Client: The target is a bacterial SET domain-containing protein: MFSCKRLNIIDTSNCMSKTNEFSFVLKVSAHGIGVFATEDIESGSFLRLFGSDELFEKSEGDTKRNKKDVPEIFWSNCIDMGDYLICPRDFGNIPVGWYVNHSKAPNAEHGQFNWYASRDISAGEEILIDYNTFNEPETSKEDFYHV

The starting minibinder has 75 residues: HFSSTTDEKEMYMLAMQLFFVQKLHRRLIRRLPAVRASDPDSEESRERIPELQRQIRRARRRMEELRREIDEMED

Where does it sit?

Consultant: Its first helix lies across a largely hydrophobic target surface including Phe50, Ile79, Trp98, Tyr131 and Phe134, while its second reaches target Lys64, Met81 and Phe144. All structures and outcomes here are computed, with each verdict resting on a predicted interface's score rather than an experiment.

Client: The first round is L18E+R26D. Binder Leu18 rests against target Ile79, and Arg26 against target Ser76.

Consultant: The pair is far inferior by the score, with no reliable placement. Acid beside a hydrophobic surface may be costly, but either substitution could be responsible.

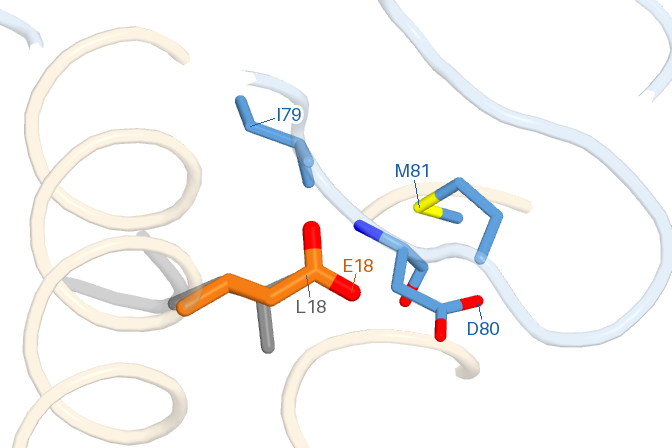
L18E near target Ile79, Asp80 and Met81, with the old side chain gray, the new orange and the target's residues blue. These views use one predicted model apiece and draw its polar contacts as dashes; the text counts only contacts that most of the models share.

Client: What about F20M? Binder Phe20 nestles among target Phe50, Ile129, Tyr131 and Phe134.

Consultant: The score is essentially unchanged, so the parent sequence, meaning the best so far, stays. Methionine keeps those contacts except Phe50, suggesting that a long hydrophobic chain can stand in for the ring.

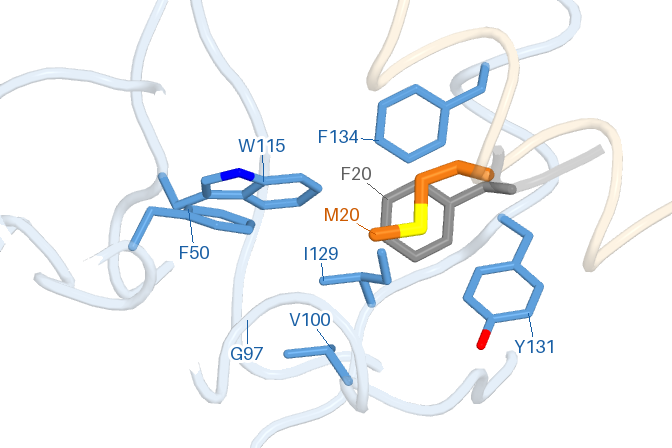
F20M with target Phe50, Ile129, Tyr131 and Phe134.

Client: And R58Q+E74M, on the second helix? Binder Arg58 pairs with target Glu142 and touches Phe144; binder Glu74 pairs with target Lys64.

Consultant: The modelled interface improves, and both substitutions carry forward. The binder shifts, setting Gln58 against target Asn135, Met74 against target Lys64 and Val21 against target Phe134. The salt bridges appear dispensable, though neither substitution can be credited alone.

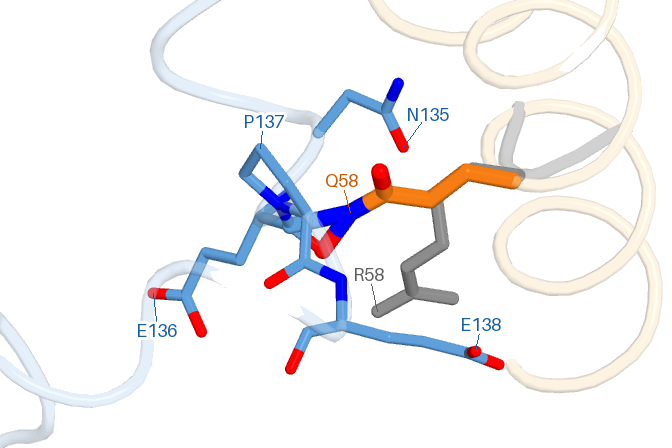
R58Q with target Asn135, Glu136, Pro137 and Glu138.

Client: Next comes K9L+F19S. Binder Lys9 touches target Phe113, and Phe19 lies against target Asn77, Ile79 and Trp98.

Consultant: The calculation strongly disfavors this and finds no dependable pose. Small, polar serine probably leaves the ring's space unfilled, although K9L may contribute.

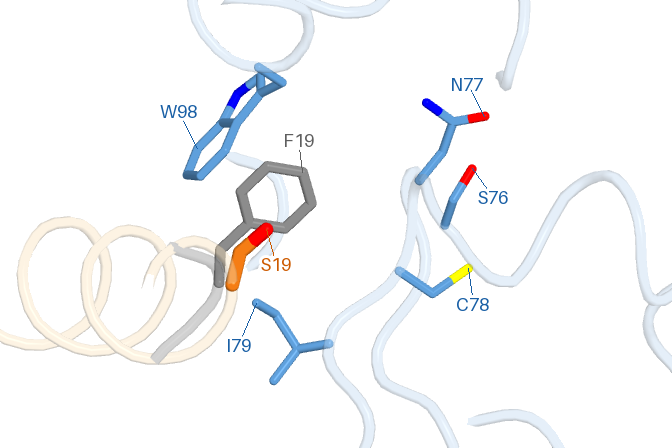
F19S with target Asn77, Ile79 and Trp98.

Client: How does A59T+R67I fare? Binder Ala59 grazes target Asn135, while Arg67 touches target Met81 and hydrogen-bonds to the Asp80 backbone.

Consultant: It is predicted to weaken binding. In a shifted pose, Thr59 meets target Phe144, and Ile67 retains target Met81 without the hydrogen bond. That loss may matter, as may lost contacts with target Phe134 and Asn135.

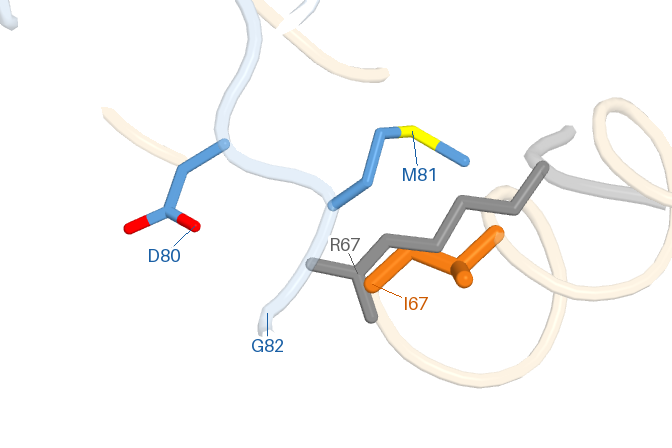
R67I with target Asp80, Met81 and Gly82.

Client: What of F20K? In the parent sequence, Phe20 now touches target Trp115 alongside its earlier partners.

Consultant: The modelled interface deteriorates sharply, leaving no trustworthy placement. Lysine is long like methionine, so burying its charge is the likely problem.

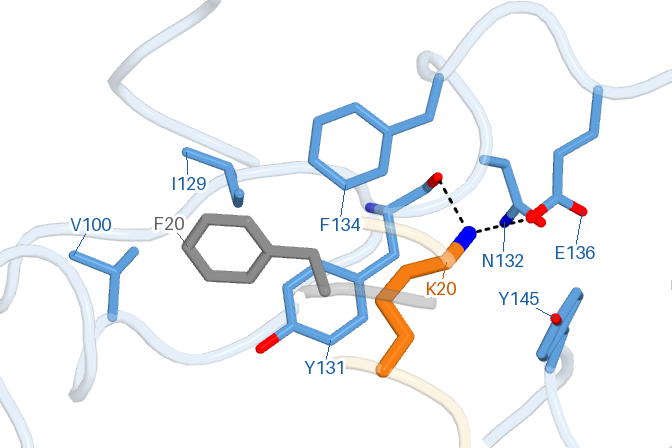
F20K with target Ile129, Tyr131 and Phe134.

Client: Then F20M+K23E+R54Q+D75N? Binder Phe20 occupies that pocket, Lys23 leans on target Tyr131, and Arg54 and Asp75 make no consistent contact.

Consultant: This is far inferior by the score, and the pose is uncertain. F20M alone is tolerated in the starting design, so suspicion falls on the charge reversal at position 23, without proof.

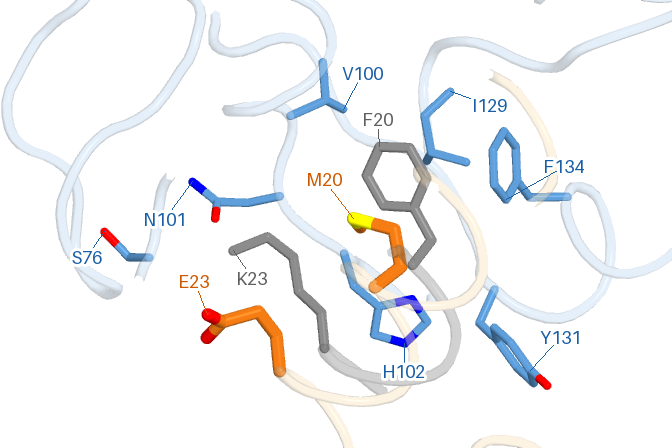
F20M+K23E with target Val100, His102, Tyr131 and Phe134.

Client: And F20V+L24S? Beside the Phe20 pocket, binder Leu24 touches target Tyr131, Asn132 and Asn135.

Consultant: The calculation disfavors it. The binder moves, with Val20 missing target Phe50, Trp115 and Ile129, and Ser24 meeting target Phe144 and Tyr145. The smaller side chains probably fill the site less well.

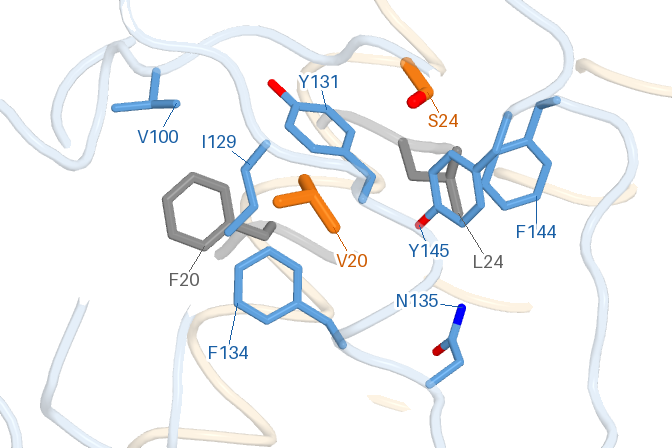
F20V+L24S with target Tyr131, Phe134, Phe144 and Tyr145.

Client: What happens with Q17I+R26P? Binder Gln17 contacts target Phe134, and Arg26 just brushes target Ser76.

Consultant: Binding is predicted to weaken greatly, and no convincing pose emerges. Proline plausibly disrupts the first helix, though its effect cannot be separated from Q17I.

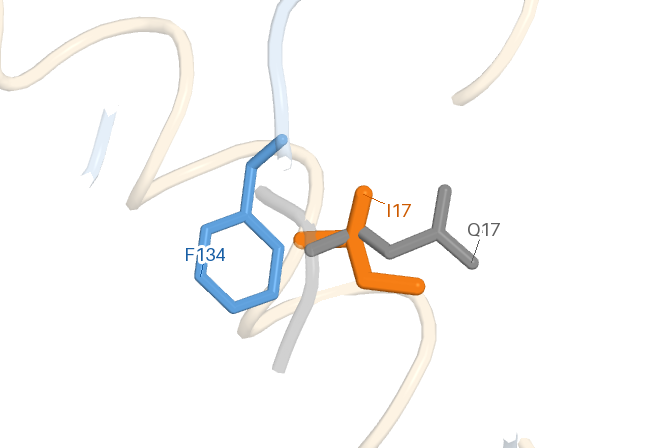
Q17I with target Phe134.

Client: How about F19L, replacing the ring against target Asn77, Ile79 and Trp98?

Consultant: It is strongly disfavored by the calculation. Leu19 keeps only Trp98 of those partners, and the binder shifts. Hydrophobicity alone seems insufficient; the ring's size and flatness probably matter.

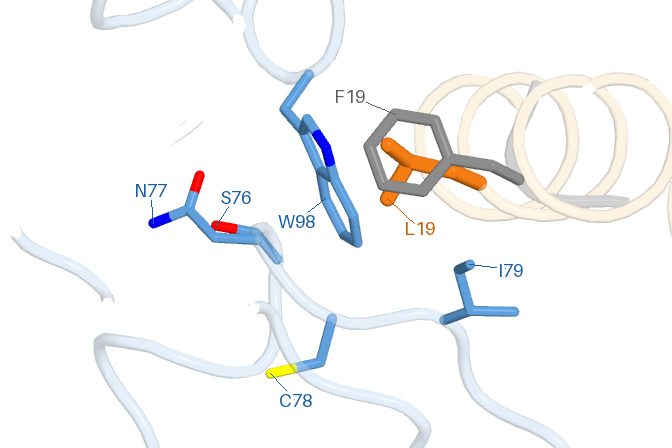
F19L with target Asn77, Cys78, Ile79 and Trp98.

Client: And I70W? Binder Ile70 sits against target Met81.

Consultant: The score hardly moves, so Ile70 stays. Tryptophan keeps that contact, reaches target Ile86 and hydrogen-bonds to target Tyr84. The contacts do not explain why this brings no gain.

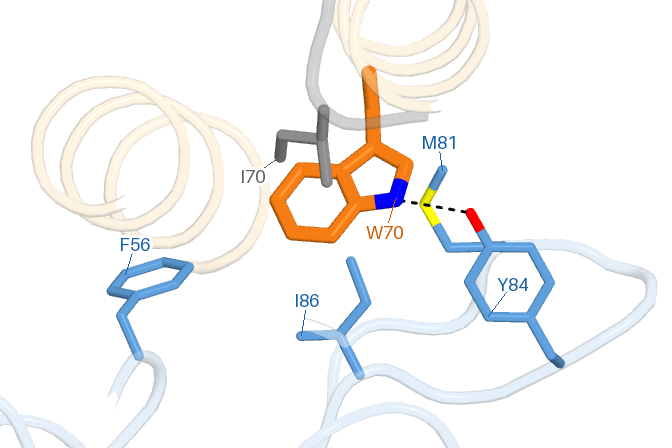
I70W with target Met81, Tyr84 and Ile86.

Client: The next round is T6E+E8R+A15K+R27D. Binder Thr6 has no regular partner, Glu8 lies near the like-charged target Glu57, Ala15 touches target Phe56, and Arg27 touches target His102.

Consultant: The set is superior by the score and joins the parent sequence. In an altered pose, Arg8 meets target Phe56, while Lys15 touches target Ile79 and forms a salt bridge with target Asp62. Glu6 and Asp27 lack steady contacts. Better charge matching may help, but no substitution is isolated.

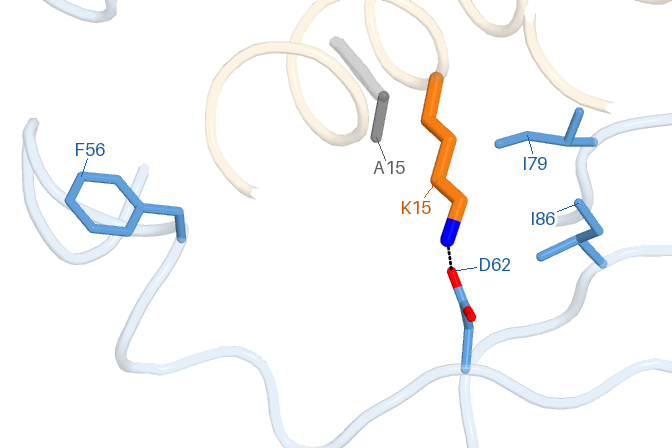
A15K with target Phe56, Asp62, Ile79 and Ile86.

Client: What about L24P? Binder Leu24 now rests on target Tyr131.

Consultant: The modelled interface deteriorates severely, with no credible placement. Proline lacks the backbone hydrogen a helix needs and probably distorts this central stretch.

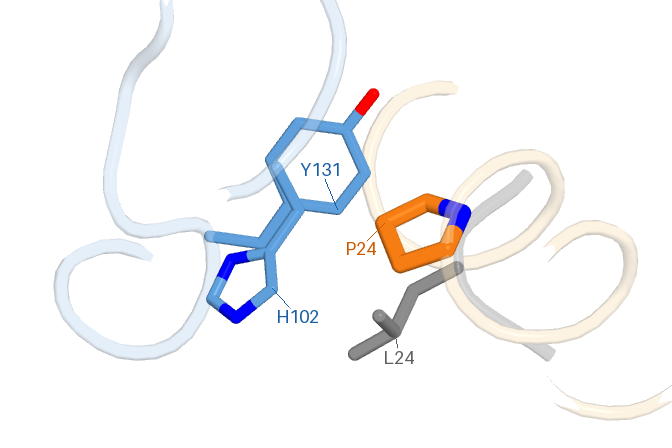
L24P with target His102 and Tyr131.

Client: And R26Y, where the arginine only skims target Ser76?

Consultant: It is inferior by the score. Tyr26 finds no lasting partner. So faint an original contact explains little, though the positive charge might matter.

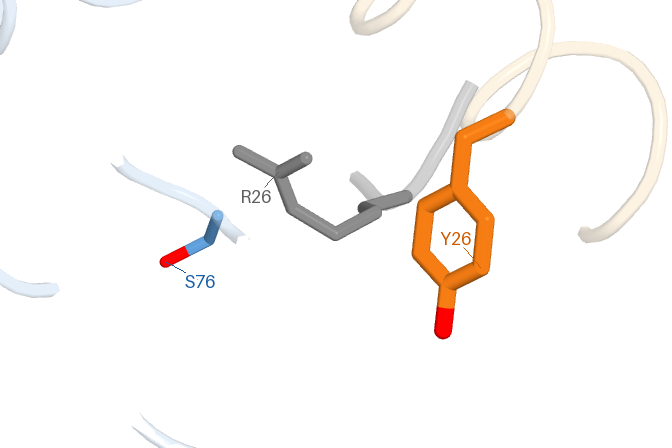
R26Y with target Ser76.

Client: How does K23R do? Binder Lys23 still lies along target Tyr131.

Consultant: It comes out about level and is not kept. The pose shifts, and Arg23 retains that contact while hydrogen-bonding to the target Ser76 backbone. Either long, positive side chain seems acceptable.

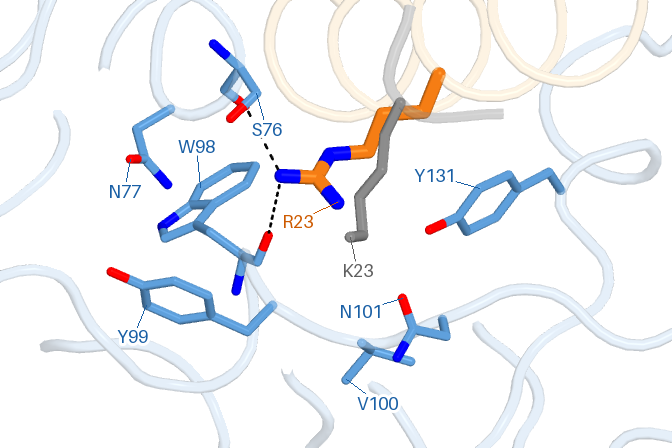
K23R with target Ser76, Trp98 and Tyr131.

Client: And L18A, at the leucine against target Ile79?

Consultant: It is predicted to strengthen binding and is kept. Ala18 scarcely reaches Ile79, binder Met13 gains target Gln112, and Lys15 loses its salt bridge to target Asp62. Less bulk may let the helix settle, but the contacts offer no clear explanation.

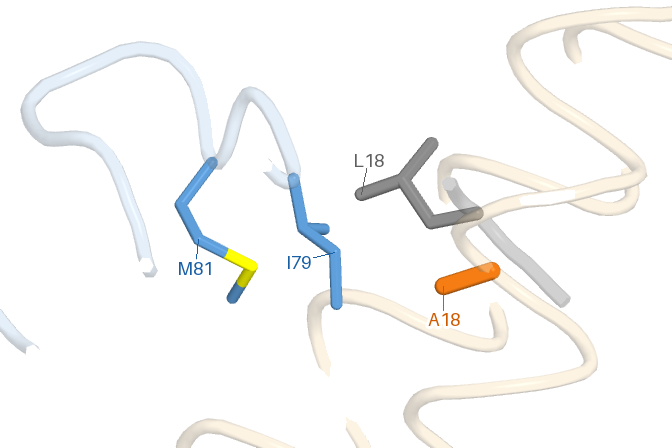
L18A with target Ile79 and Met81.

Client: Which design is best overall?

Consultant: The one carrying T6E+E8R+A15K+L18A+R27D+R58Q+E74M, which is far superior to the start by the score and has a confidently predicted interface: HFSSTEDRKEMYMLKMQAFFVQKLHRDLIRRLPAVRASDPDSEESRERIPELQRQIRQARRRMEELRREIDEMMD

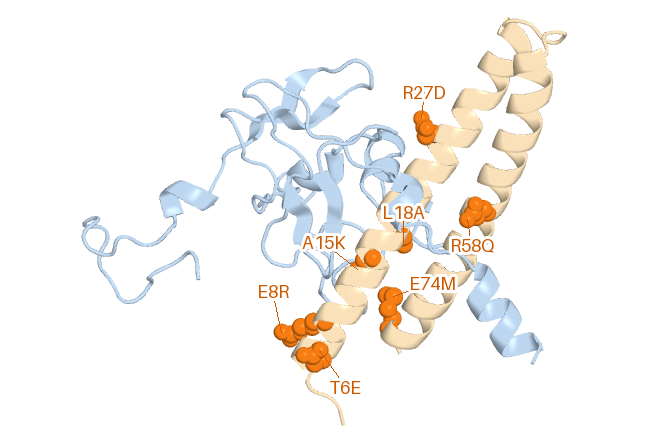
The final complex, with the target pale blue, the binder pale orange and side chains differing from the start as orange spheres.

Client: So what does this target want from a binder?

Consultant: The predictions favor an unbroken first helix with a hydrophobic center. Binder Phe19 presents its ring to target Ile79 and Trp98, while Met16 and a large nonpolar residue at 20, phenylalanine or methionine, fill the aromatic patch around target Phe134. Beside them, Leu24 and lysine or arginine at 23 cover target Tyr131. Alanine is preferred to leucine at 18, and arginine to tyrosine at 26.

Arg8, Lys15, Gln58 and Met74 are favored only as members of groups, and the case for Arg67, bonded to the target Asp80 backbone, also rests on a combined change. The predictions argue against shrinking Phe19, putting lysine at 20 and proline in the first helix, and probably against acid at 23. Extra hydrogen bonds or salt bridges alone do not ensure a better modelled interface.